# Side-chain substitutions in a nanobody directed at a DUF2750 protein

The site on this DUF2750 domain-containing protein from Pseudomonadota posed a mixed chemical problem. An acidic loop, a strand with available backbone groups and a largely nonpolar patch beside a helix all had to be matched by one nanobody. Every structure and binding outcome described here came from prediction, and none from experiment.

Target sequence: MSNSLSPKEINDVLALDADDRYDYLVAQVVQQKKIWSLHSERGWVMVSTDQEECLPIWPDEAFATPWITEDWSDCKPVAIKLEDWIKRWLPGMQGDGIAIAVFPGNGEDGMVVDPEELRASLVEAMTAG

Starting nanobody: EVQLQASGGGLVQAGGSLRLSCAASGSFLSILIAAWYRQSPGKERELVAKSRYGIKTYADSVKGRFTISNDAAKNTVDLQMNSLKPEDTAVYYCNAVVTIEFSFGEFLISVWGQGTQVTVSS

Modelled complex:
Amino acid sequence: MSNSLSPKEINDVLALDADDRYDYLVAQVVQQKKIWSLHSERGWVMVSTDQEECLPIWPDEAFATPWITEDWSDCKPVAIKLEDWIKRWLPGMQGDGIAIAVFPGNGEDGMVVDPEELRASLVEAMTAG
Amino acid sequence: EVQLQASGGGLVQAGGSLRLSCAASGSFLSILIAAWYRQSPGKERELVAKSRYGIKTYADSVKGRFTISNDAAKNTVDLQMNSLKPEDTAVYYCNAVVTIEFSFGEFLISVWGQGTQVTVSS
Repeated sequence: MSNSLSPKEINDVLALDADDRYDYLVAQVVQQKKIWSLHSERGWVMVSTDQEECLPIWPDEAFATPWITEDWSDCKPVAIKLEDWIKRWLPGMQGDGIAIAVFPGNGEDGMVVDPEELRASLVEAMTAG
Repeated sequence: EVQLQASGGGLVQAGGSLRLSCAASGSFLSILIAAWYRQSPGKERELVAKSRYGIKTYADSVKGRFTISNDAAKNTVDLQMNSLKPEDTAVYYCNAVVTIEFSFGEFLISVWGQGTQVTVSS
């Protein structure tokens, strides 16, 4: 299953600001039942801000793929099922103090949120529909 | 938290040698990738030497003169610089990709050290 995004669609989504990319990601994750991040054979890739380490997430493989360069060249996009994300990932990351960078793009960090904040957004979107 | 501390810079005559050291400290399991970069005024930062999973690569301008090495007992990544030339003058930065263990799993982060100045006089 893949709804391949056209180059124009990709560029239009990447032109959104961080707040709009957050909303886009929440909608896509609820619809597609998956979240994407990057994994090497040695573990999950984290990004740093000046103040915290974050797990980056994307709504589609196409948005994660450009990040596979340089030191991350042996990584690949890996989908996480939404059920597993809510039941296991978010509580685990909350317990470990891992923040989430939602949809980084175009040299910008995405919104950085704690796992419970993202969980609330996802649950709200799942019940509103 | 993981920190890198670069040291060993200084003033040296052309043809001389220096050894830079990058010491990693904090809670981490291992260093997977280690690199030295340099930046001269008005230029972009350039890769000098990298050890990626033990495979070493060098910029053409330093091959045969510079050697990157690891000391796992000291958690250091060193750059031995021989036959130095005035064009090697730059601020040198170390970078490492390390593994960290959280209760949920293993994660990779990239960490940068502060620069150390190398000045080679003619």

Residues are numbered sequentially along each chain, without an antibody scheme. Initially, the binder's CDR2 met the target's acidic loop at Asp71 and Asp74, while CDR3 followed the target strand at Trp44 and Met46 and reached the helix around Trp89. Each design introduced substitutions into the running best binder and was compared with it.

## Asn95Glu and Phe102Met

Asn95Glu with Phe102Met was computed to be unfavorable, so the starting nanobody remained the running best. Glu95 placed a negative charge near target Asp71, where repulsion was plausible. Met102 kept the phenylalanine's contacts with target Asp96 and Ile98 but lost Met46, and binder Phe107 parted from target Ile98.

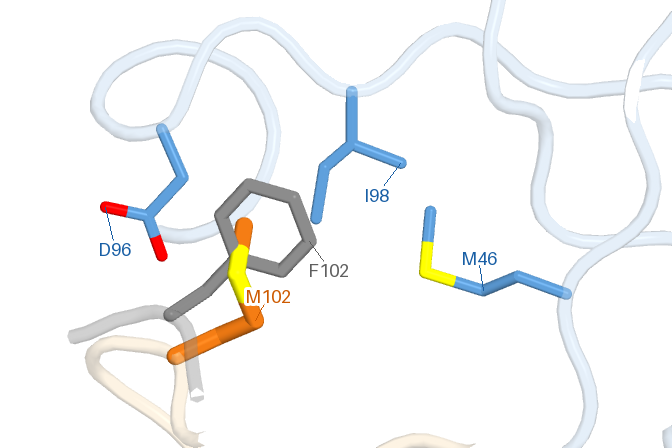
Phe102Met is shown with target Met46, Asp96 and Ile98, the old side chain in gray, the new in orange and the target residues in blue. Here and below, any dashes link polar atoms that lie close in one sampled model; the discussion ignores those that don't recur across predictions.

## Tyr53Trp and Phe104Gly

Combining Tyr53Trp and Phe104Gly was computed to be strongly unfavorable. Tyr53 had hydrogen-bonded to target Asp74, and Phe104 had rested against target Arg88 and Trp89. Glycine has no side chain to supply such packing, but the new complex could not be modelled reliably, leaving the cause uncertain.

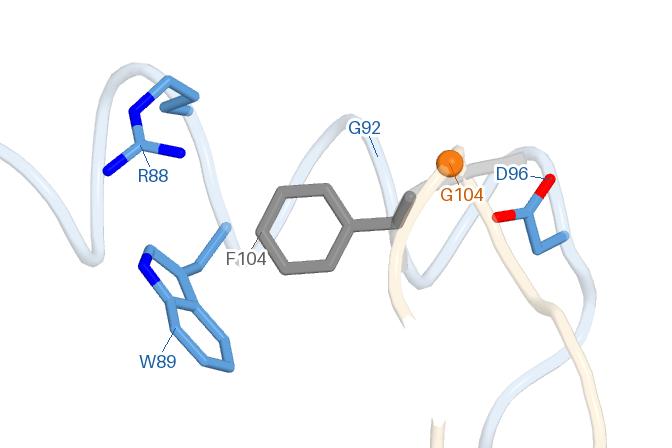
Phe104Gly is shown with target Arg88, Trp89, Gly92 and Asp96.

## Ile33Leu and Ser110Ala

The pair Ile33Leu and Ser110Ala was computed to be highly unfavorable. Ile33 had lain against target Asp71, whereas leucine only grazed it, and binder Arg52 lost its hydrogen bond to that residue's backbone. Position 110 remained marginal to target Ser48 and Trp72. Altered branching at position 33 may have disturbed the fit around the acidic loop.

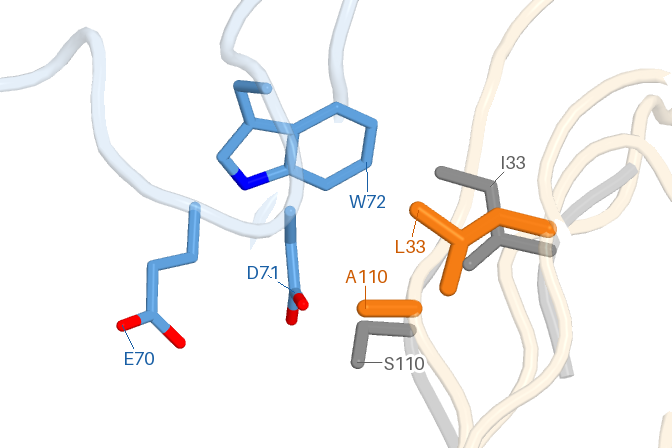
Ser110Ala and Ile33Leu appear beside target Glu70, Asp71 and Trp72.

## Ser103Gly and Phe104Tyr

Ser103Gly with Phe104Tyr was computed to be roughly neutral and was not retained. Position 103 exchanged its hydrogen bonds to target Asp96 for a backbone bond to target Arg88. Tyr104 bonded to target Asp96 and extended its packing to Gly92 and Met93. Losses elsewhere, including binder Phe102's contact with target Met46, may have offset these gains.

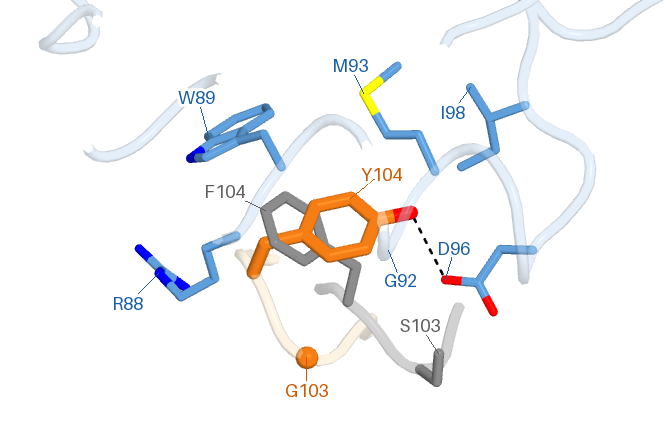
Phe104Tyr and Ser103Gly are drawn with target Arg88, Trp89, Gly92, Met93 and Asp96.

## Glu106Asp and Leu108Met

Glu106Asp and Leu108Met were together computed to be favorable, and both entered the running best. Backbone hydrogen bonds persisted from position 106 to target Trp44 and from position 108 to target Trp44 and Met46. The longer, flexible methionine additionally reached target Val45, while binder Tyr53 settled against target Asp74. Closer packing was a possible explanation, although neither substitution was tested alone.

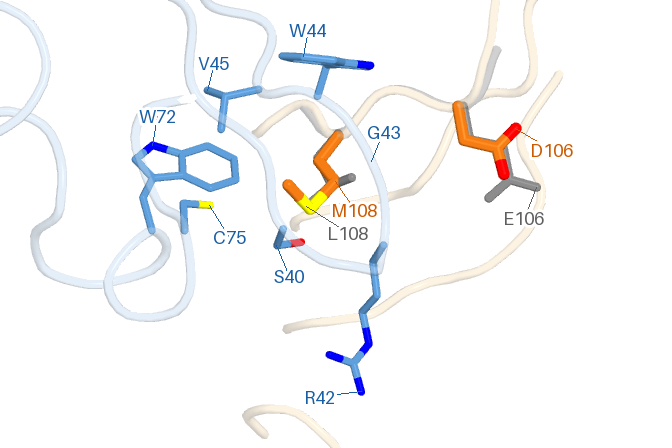
Leu108Met and Glu106Asp are shown with target Arg42, Gly43, Trp44, Val45 and Trp72.

## Arg52Val and Ser103Gly

For Arg52Val with Ser103Gly, the computed effect was strongly unfavorable. Arg52 had formed a salt bridge with target Asp74 and hydrogen bonds to Ser73 and the Asp71 backbone. The short, uncharged valine made no lasting contact. Gly103 kept only the backbone bond to target Asp96. Because Ser103Gly had already appeared in a neutral design, losing the arginine seemed the likelier cause.

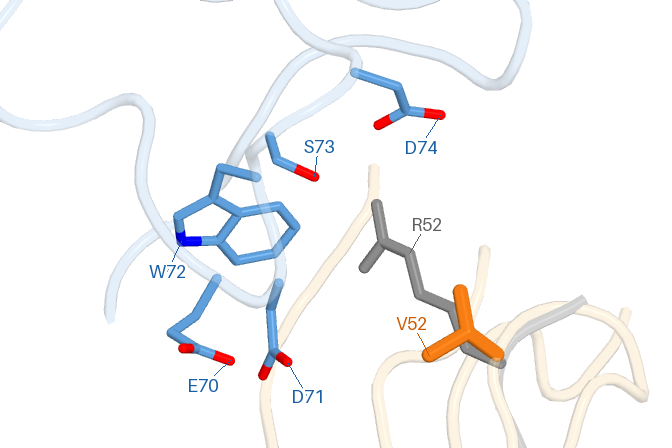
Arg52Val appears with the target loop from Glu70 to Asp74.

## Phe104Leu and Met108Arg

The design carrying Phe104Leu and Met108Arg was computed to be markedly unfavorable. Leu104 gained target Met93 but lost the backbone bond to Asp96. Arg108 formed a salt bridge with target Asp74 and bonded to Ser40 and the Asp71 backbone, giving up packing against Gly43, Val45 and Trp72. Binder Arg52 meanwhile lost its hold on target Asp71, suggesting that the arginines competed for the loop.

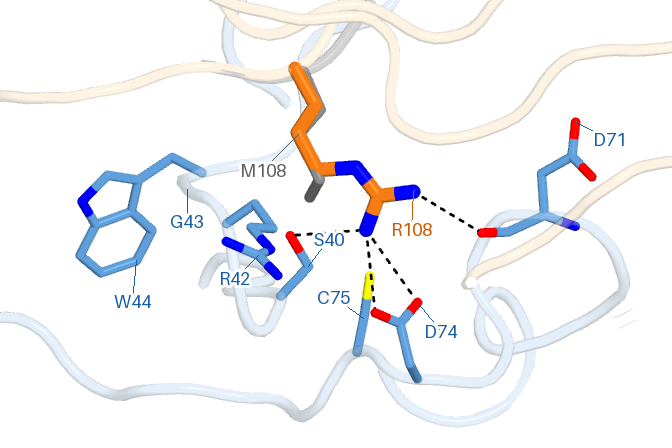
Met108Arg is drawn with target Ser40, Arg42, Trp44, Asp71 and Asp74.

## Lys56Pro and Asp106Leu

Lys56Pro with Asp106Leu was computed to be favorable and became the running best. Position 56 had no persistent target contact before or after. Leu106 kept the aspartate's backbone bond to target Trp44, an interaction that needs no acidic side chain. The contacts did not explain the gain.

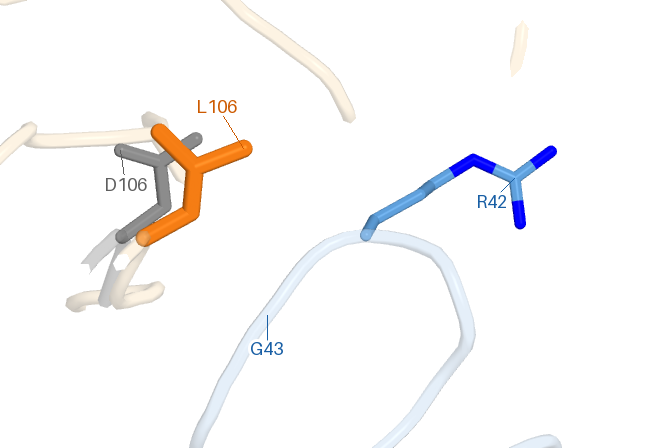
Asp106Leu is shown beside target Arg42 and Gly43.

## Thr99Gln and Phe104Leu

Together, Thr99Gln and Phe104Leu were computed to be favorable, and both were carried forward. Threonine had only brushed target Arg42, whereas the longer glutamine hydrogen-bonded to its backbone. Leu104 retained target Trp89, Gly92 and Met93 and exchanged Ile98 for Arg88. Binder Phe107 picked up target Ile98, although binder Met108 lost target Val45. Leucine's acceptance here pointed to Met108Arg as the likelier liability in the earlier pairing.

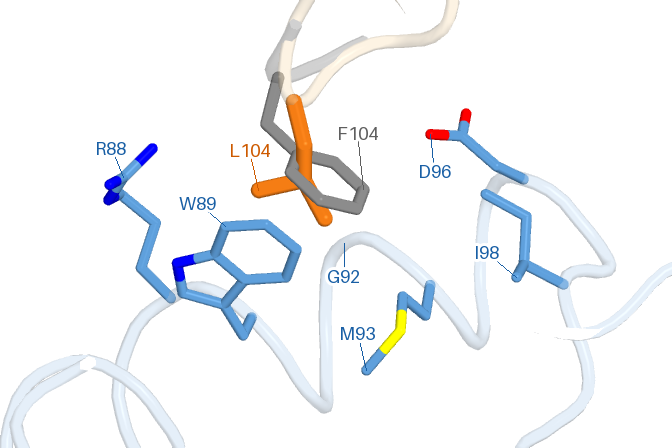
Phe104Leu appears among target Arg88, Trp89, Gly92, Met93 and Ile98.

## Phe102His and Phe107Ile

Introducing Phe102His and Phe107Ile was computed to be unfavorable. His102 kept target Ile98 but lost Met46 and Asp96. Phe107 had spanned target Trp44, Met46, Trp89 and Ile98, of which isoleucine reached only Met46. Binder Leu104 also lost some helix contact. The smaller side chains probably covered the nonpolar patch less completely.

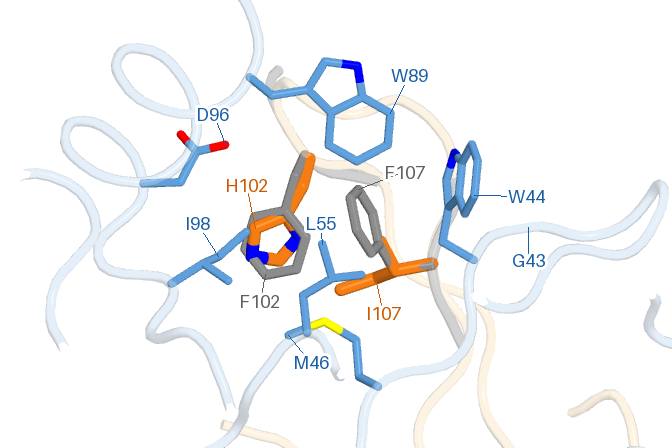
Phe107Ile and Phe102His are drawn with target Trp44, Met46, Trp89, Asp96 and Ile98.

## Ile33His and Asn95Tyr

Ile33His with Asn95Tyr was computed to be strongly unfavorable. Ile33 had rested on target Asp71, which binder Asn95 scarcely reached. Both replacements touched and hydrogen-bonded to it, and binder Ser110 gained backbone bonds to target Met46 and Ser48. These gains did not account for the result, though crowding the carboxylate and shielding it from water might have been costly.

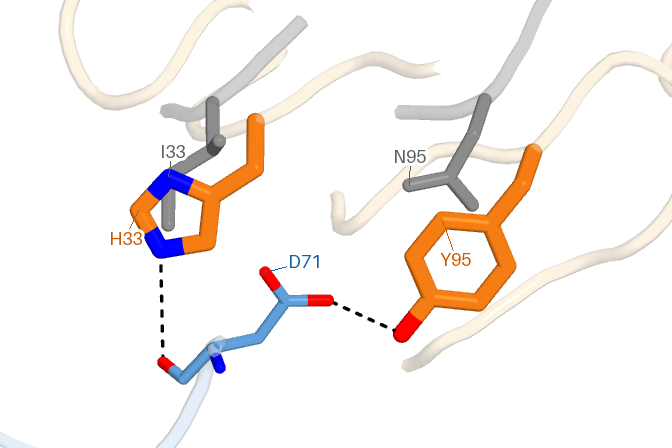
Asn95Tyr and Ile33His are shown with target Asp71.

## Phe102Thr and Leu104Pro

The computed effect of Phe102Thr with Leu104Pro was about neutral, leaving the running best unchanged. Thr102 retained only target Ile98. Pro104 kept target Trp89 and Met93, lost Gly92 and made a backbone hydrogen bond to Arg88. New contacts from binder Ser103 to target Gly92 and from binder Phe107 to target Leu55 may have compensated for the missing aromatic ring.

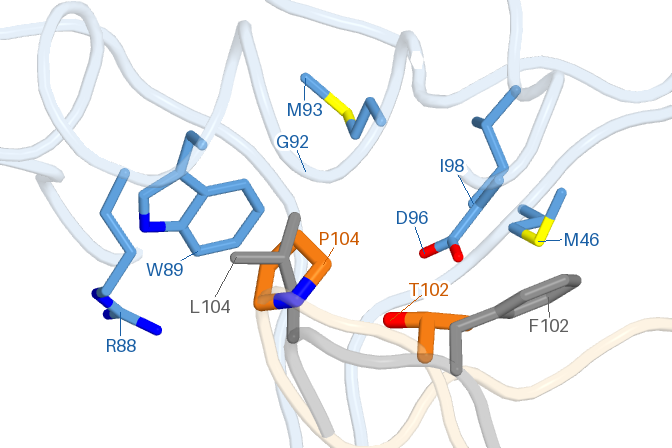
Leu104Pro and Phe102Thr appear with target Met46, Arg88, Trp89, Met93 and Ile98.

## Leu32Pro and Leu106Pro

Leu32Pro and Leu106Pro were jointly computed to be unfavorable. Position 32 largely withdrew from target Arg42, while Pro106 met target Arg42 and Gly43 and preserved the backbone bond to Trp44. Binder Leu104 and Phe107 lost target Met93 and Trp89, respectively, perhaps because proline's restricted backbone altered how CDR3 lay against the helix.

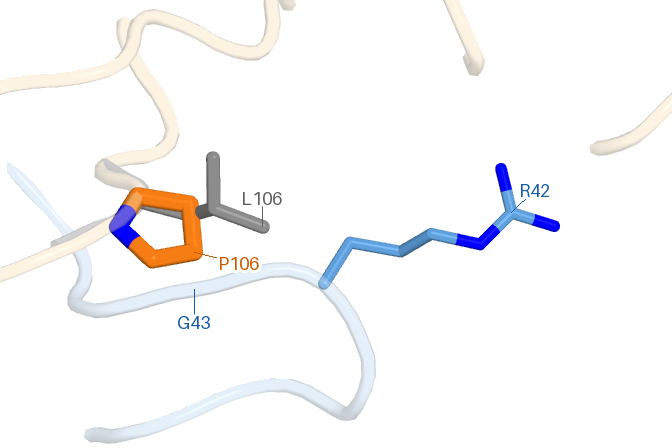
Leu106Pro is drawn beside target Arg42 and Gly43.

## Gln99His and Ile109Val

With Gln99His and Ile109Val, the design was computed to be unfavorable. His99 preserved the bond to the target Arg42 backbone, and Val109 still met target Met46 and Glu53. Elsewhere, binder Ser110 gained backbone bonds to the target strand, but binder Tyr53, Leu104 and Phe107 lost packing against target Asp74, Met93 and Ile98, respectively. These scattered losses may have outweighed the gain.

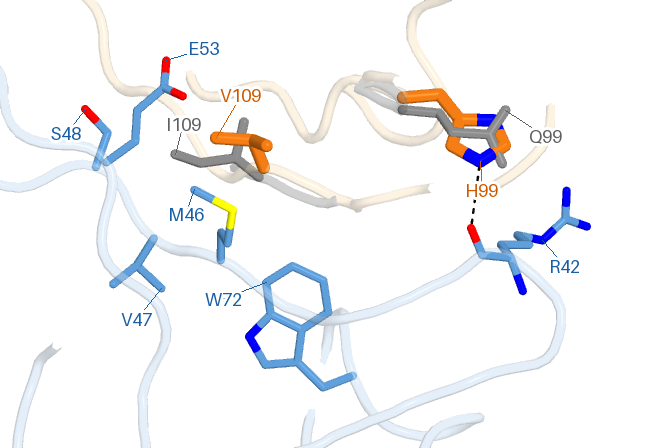
Ile109Val and Gln99His are shown with target Arg42, Met46, Ser48 and Glu53.

## Tyr53Asn and Ile109Arg

Tyr53Asn with Ile109Arg was computed to make little difference and was not adopted. Asn53 lost the tyrosine's packing and hydrogen bond with target Asp74 and hardly reached Arg42. Arg109 gave up target Met46 but formed a salt bridge with Glu53. That charge pairing, along with renewed contact between binder Met108 and target Val45, possibly balanced the losses.

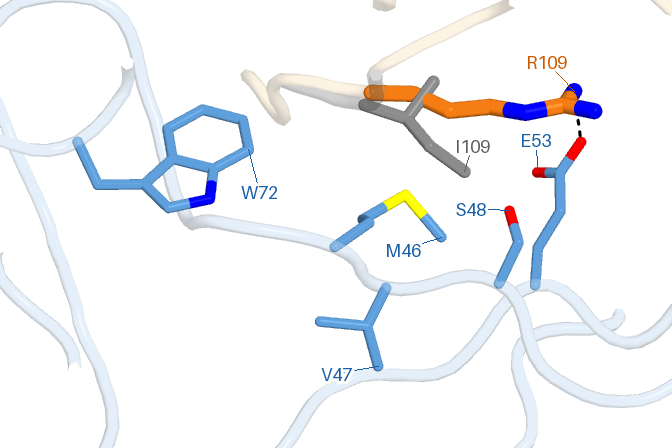
Ile109Arg appears with target Met46, Val47, Ser48, Glu53 and Trp72.

## Leu32Lys and Tyr53Leu

Pairing Leu32Lys with Tyr53Leu was computed to be highly unfavorable. Both positions still touched target Arg42, but Lys32 brought a positive charge close to it, and Leu53 lost the packing and hydrogen bond with target Asp74. Since a similar loss had been tolerated in the preceding design, repulsion probably contributed, although the compensating salt bridge was also absent here.

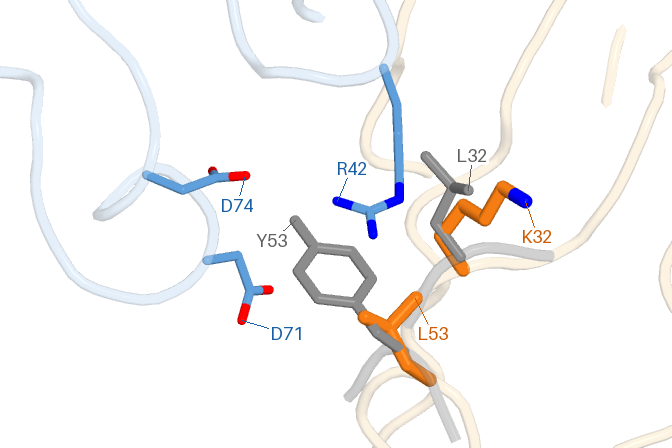
Tyr53Leu and Leu32Lys are drawn with target Arg42, Asp71 and Asp74.

## Phe102Tyr and Met108Ile

Phe102Tyr and Met108Ile were computed to be essentially neutral, and the running best stood. Tyr102 kept the ring's contacts and added a hydrogen bond to target Glu53. Ile108 preserved methionine's packing and backbone bonds and also reached target Val45. Conserving aromatic and nonpolar character apparently maintained the fit, but the added contacts brought no predicted advantage.

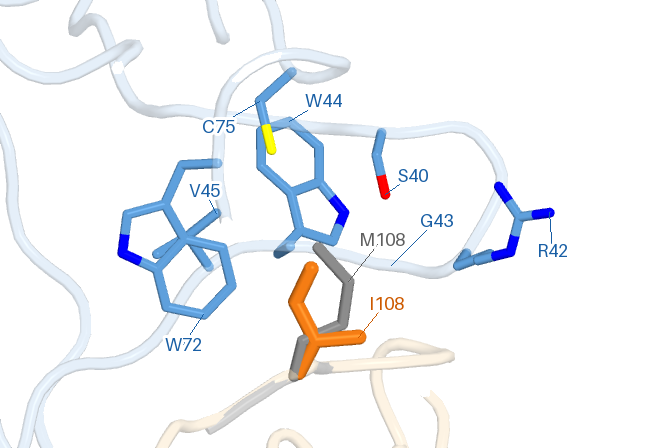
Met108Ile is shown with target Arg42, Gly43, Trp44, Val45 and Trp72.

## The final design and the preferences of the site

The overall best design carried Lys56Pro, Thr99Gln, Phe104Leu, Glu106Leu (by way of aspartate) and Leu108Met. It was computed to be far more favorable than the starting nanobody, and its interface was predicted with confidence.

Final nanobody: EVQLQASGGGLVQAGGSLRLSCAASGSFLSILIAAWYRQSPGKERELVAKSRYGIPTYADSVKGRFTISNDAAKNTVDLQMNSLKPEDTAVYYCNAVVQIEFSLGLFMISVWGQGTQVTVSS

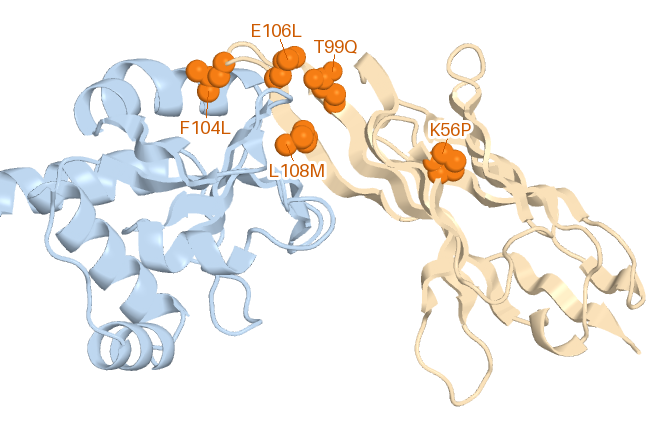
The whole final complex is shown with the target in pale blue, the binder in pale orange and the side chains that differ from the start as orange spheres.

Because substitutions came in pairs, preferences at single positions remained inferences. At the target's acidic loop, the predictions favored keeping binder Arg52 opposite target Asp74, supported by binder Tyr53, with binder Lys50, Ile33 and Val97 around target Asp71. Along the target strand, they favored backbone pairing through binder positions 106 and 108, with leucine at 106 and a nonpolar methionine or isoleucine at 108. Target Arg42 was suited by a nonpolar binder Leu32 and a hydrogen bond from binder Gln99.

Over the helix and nonpolar patch, the predictions favored an aromatic ring at binder position 107 and a side chain able to pack, such as leucine, at 104. Binder positions 53, 102 and 109 accepted different chemistry in some combinations. The features to avoid, on the same predicted evidence, were like charges beside target Asp71 or Arg42, bulky rings crowding target Asp71, and, in the binder, replacement of Ile33 or Arg52, glycine at 104, arginine at 108 and prolines at both 32 and 106.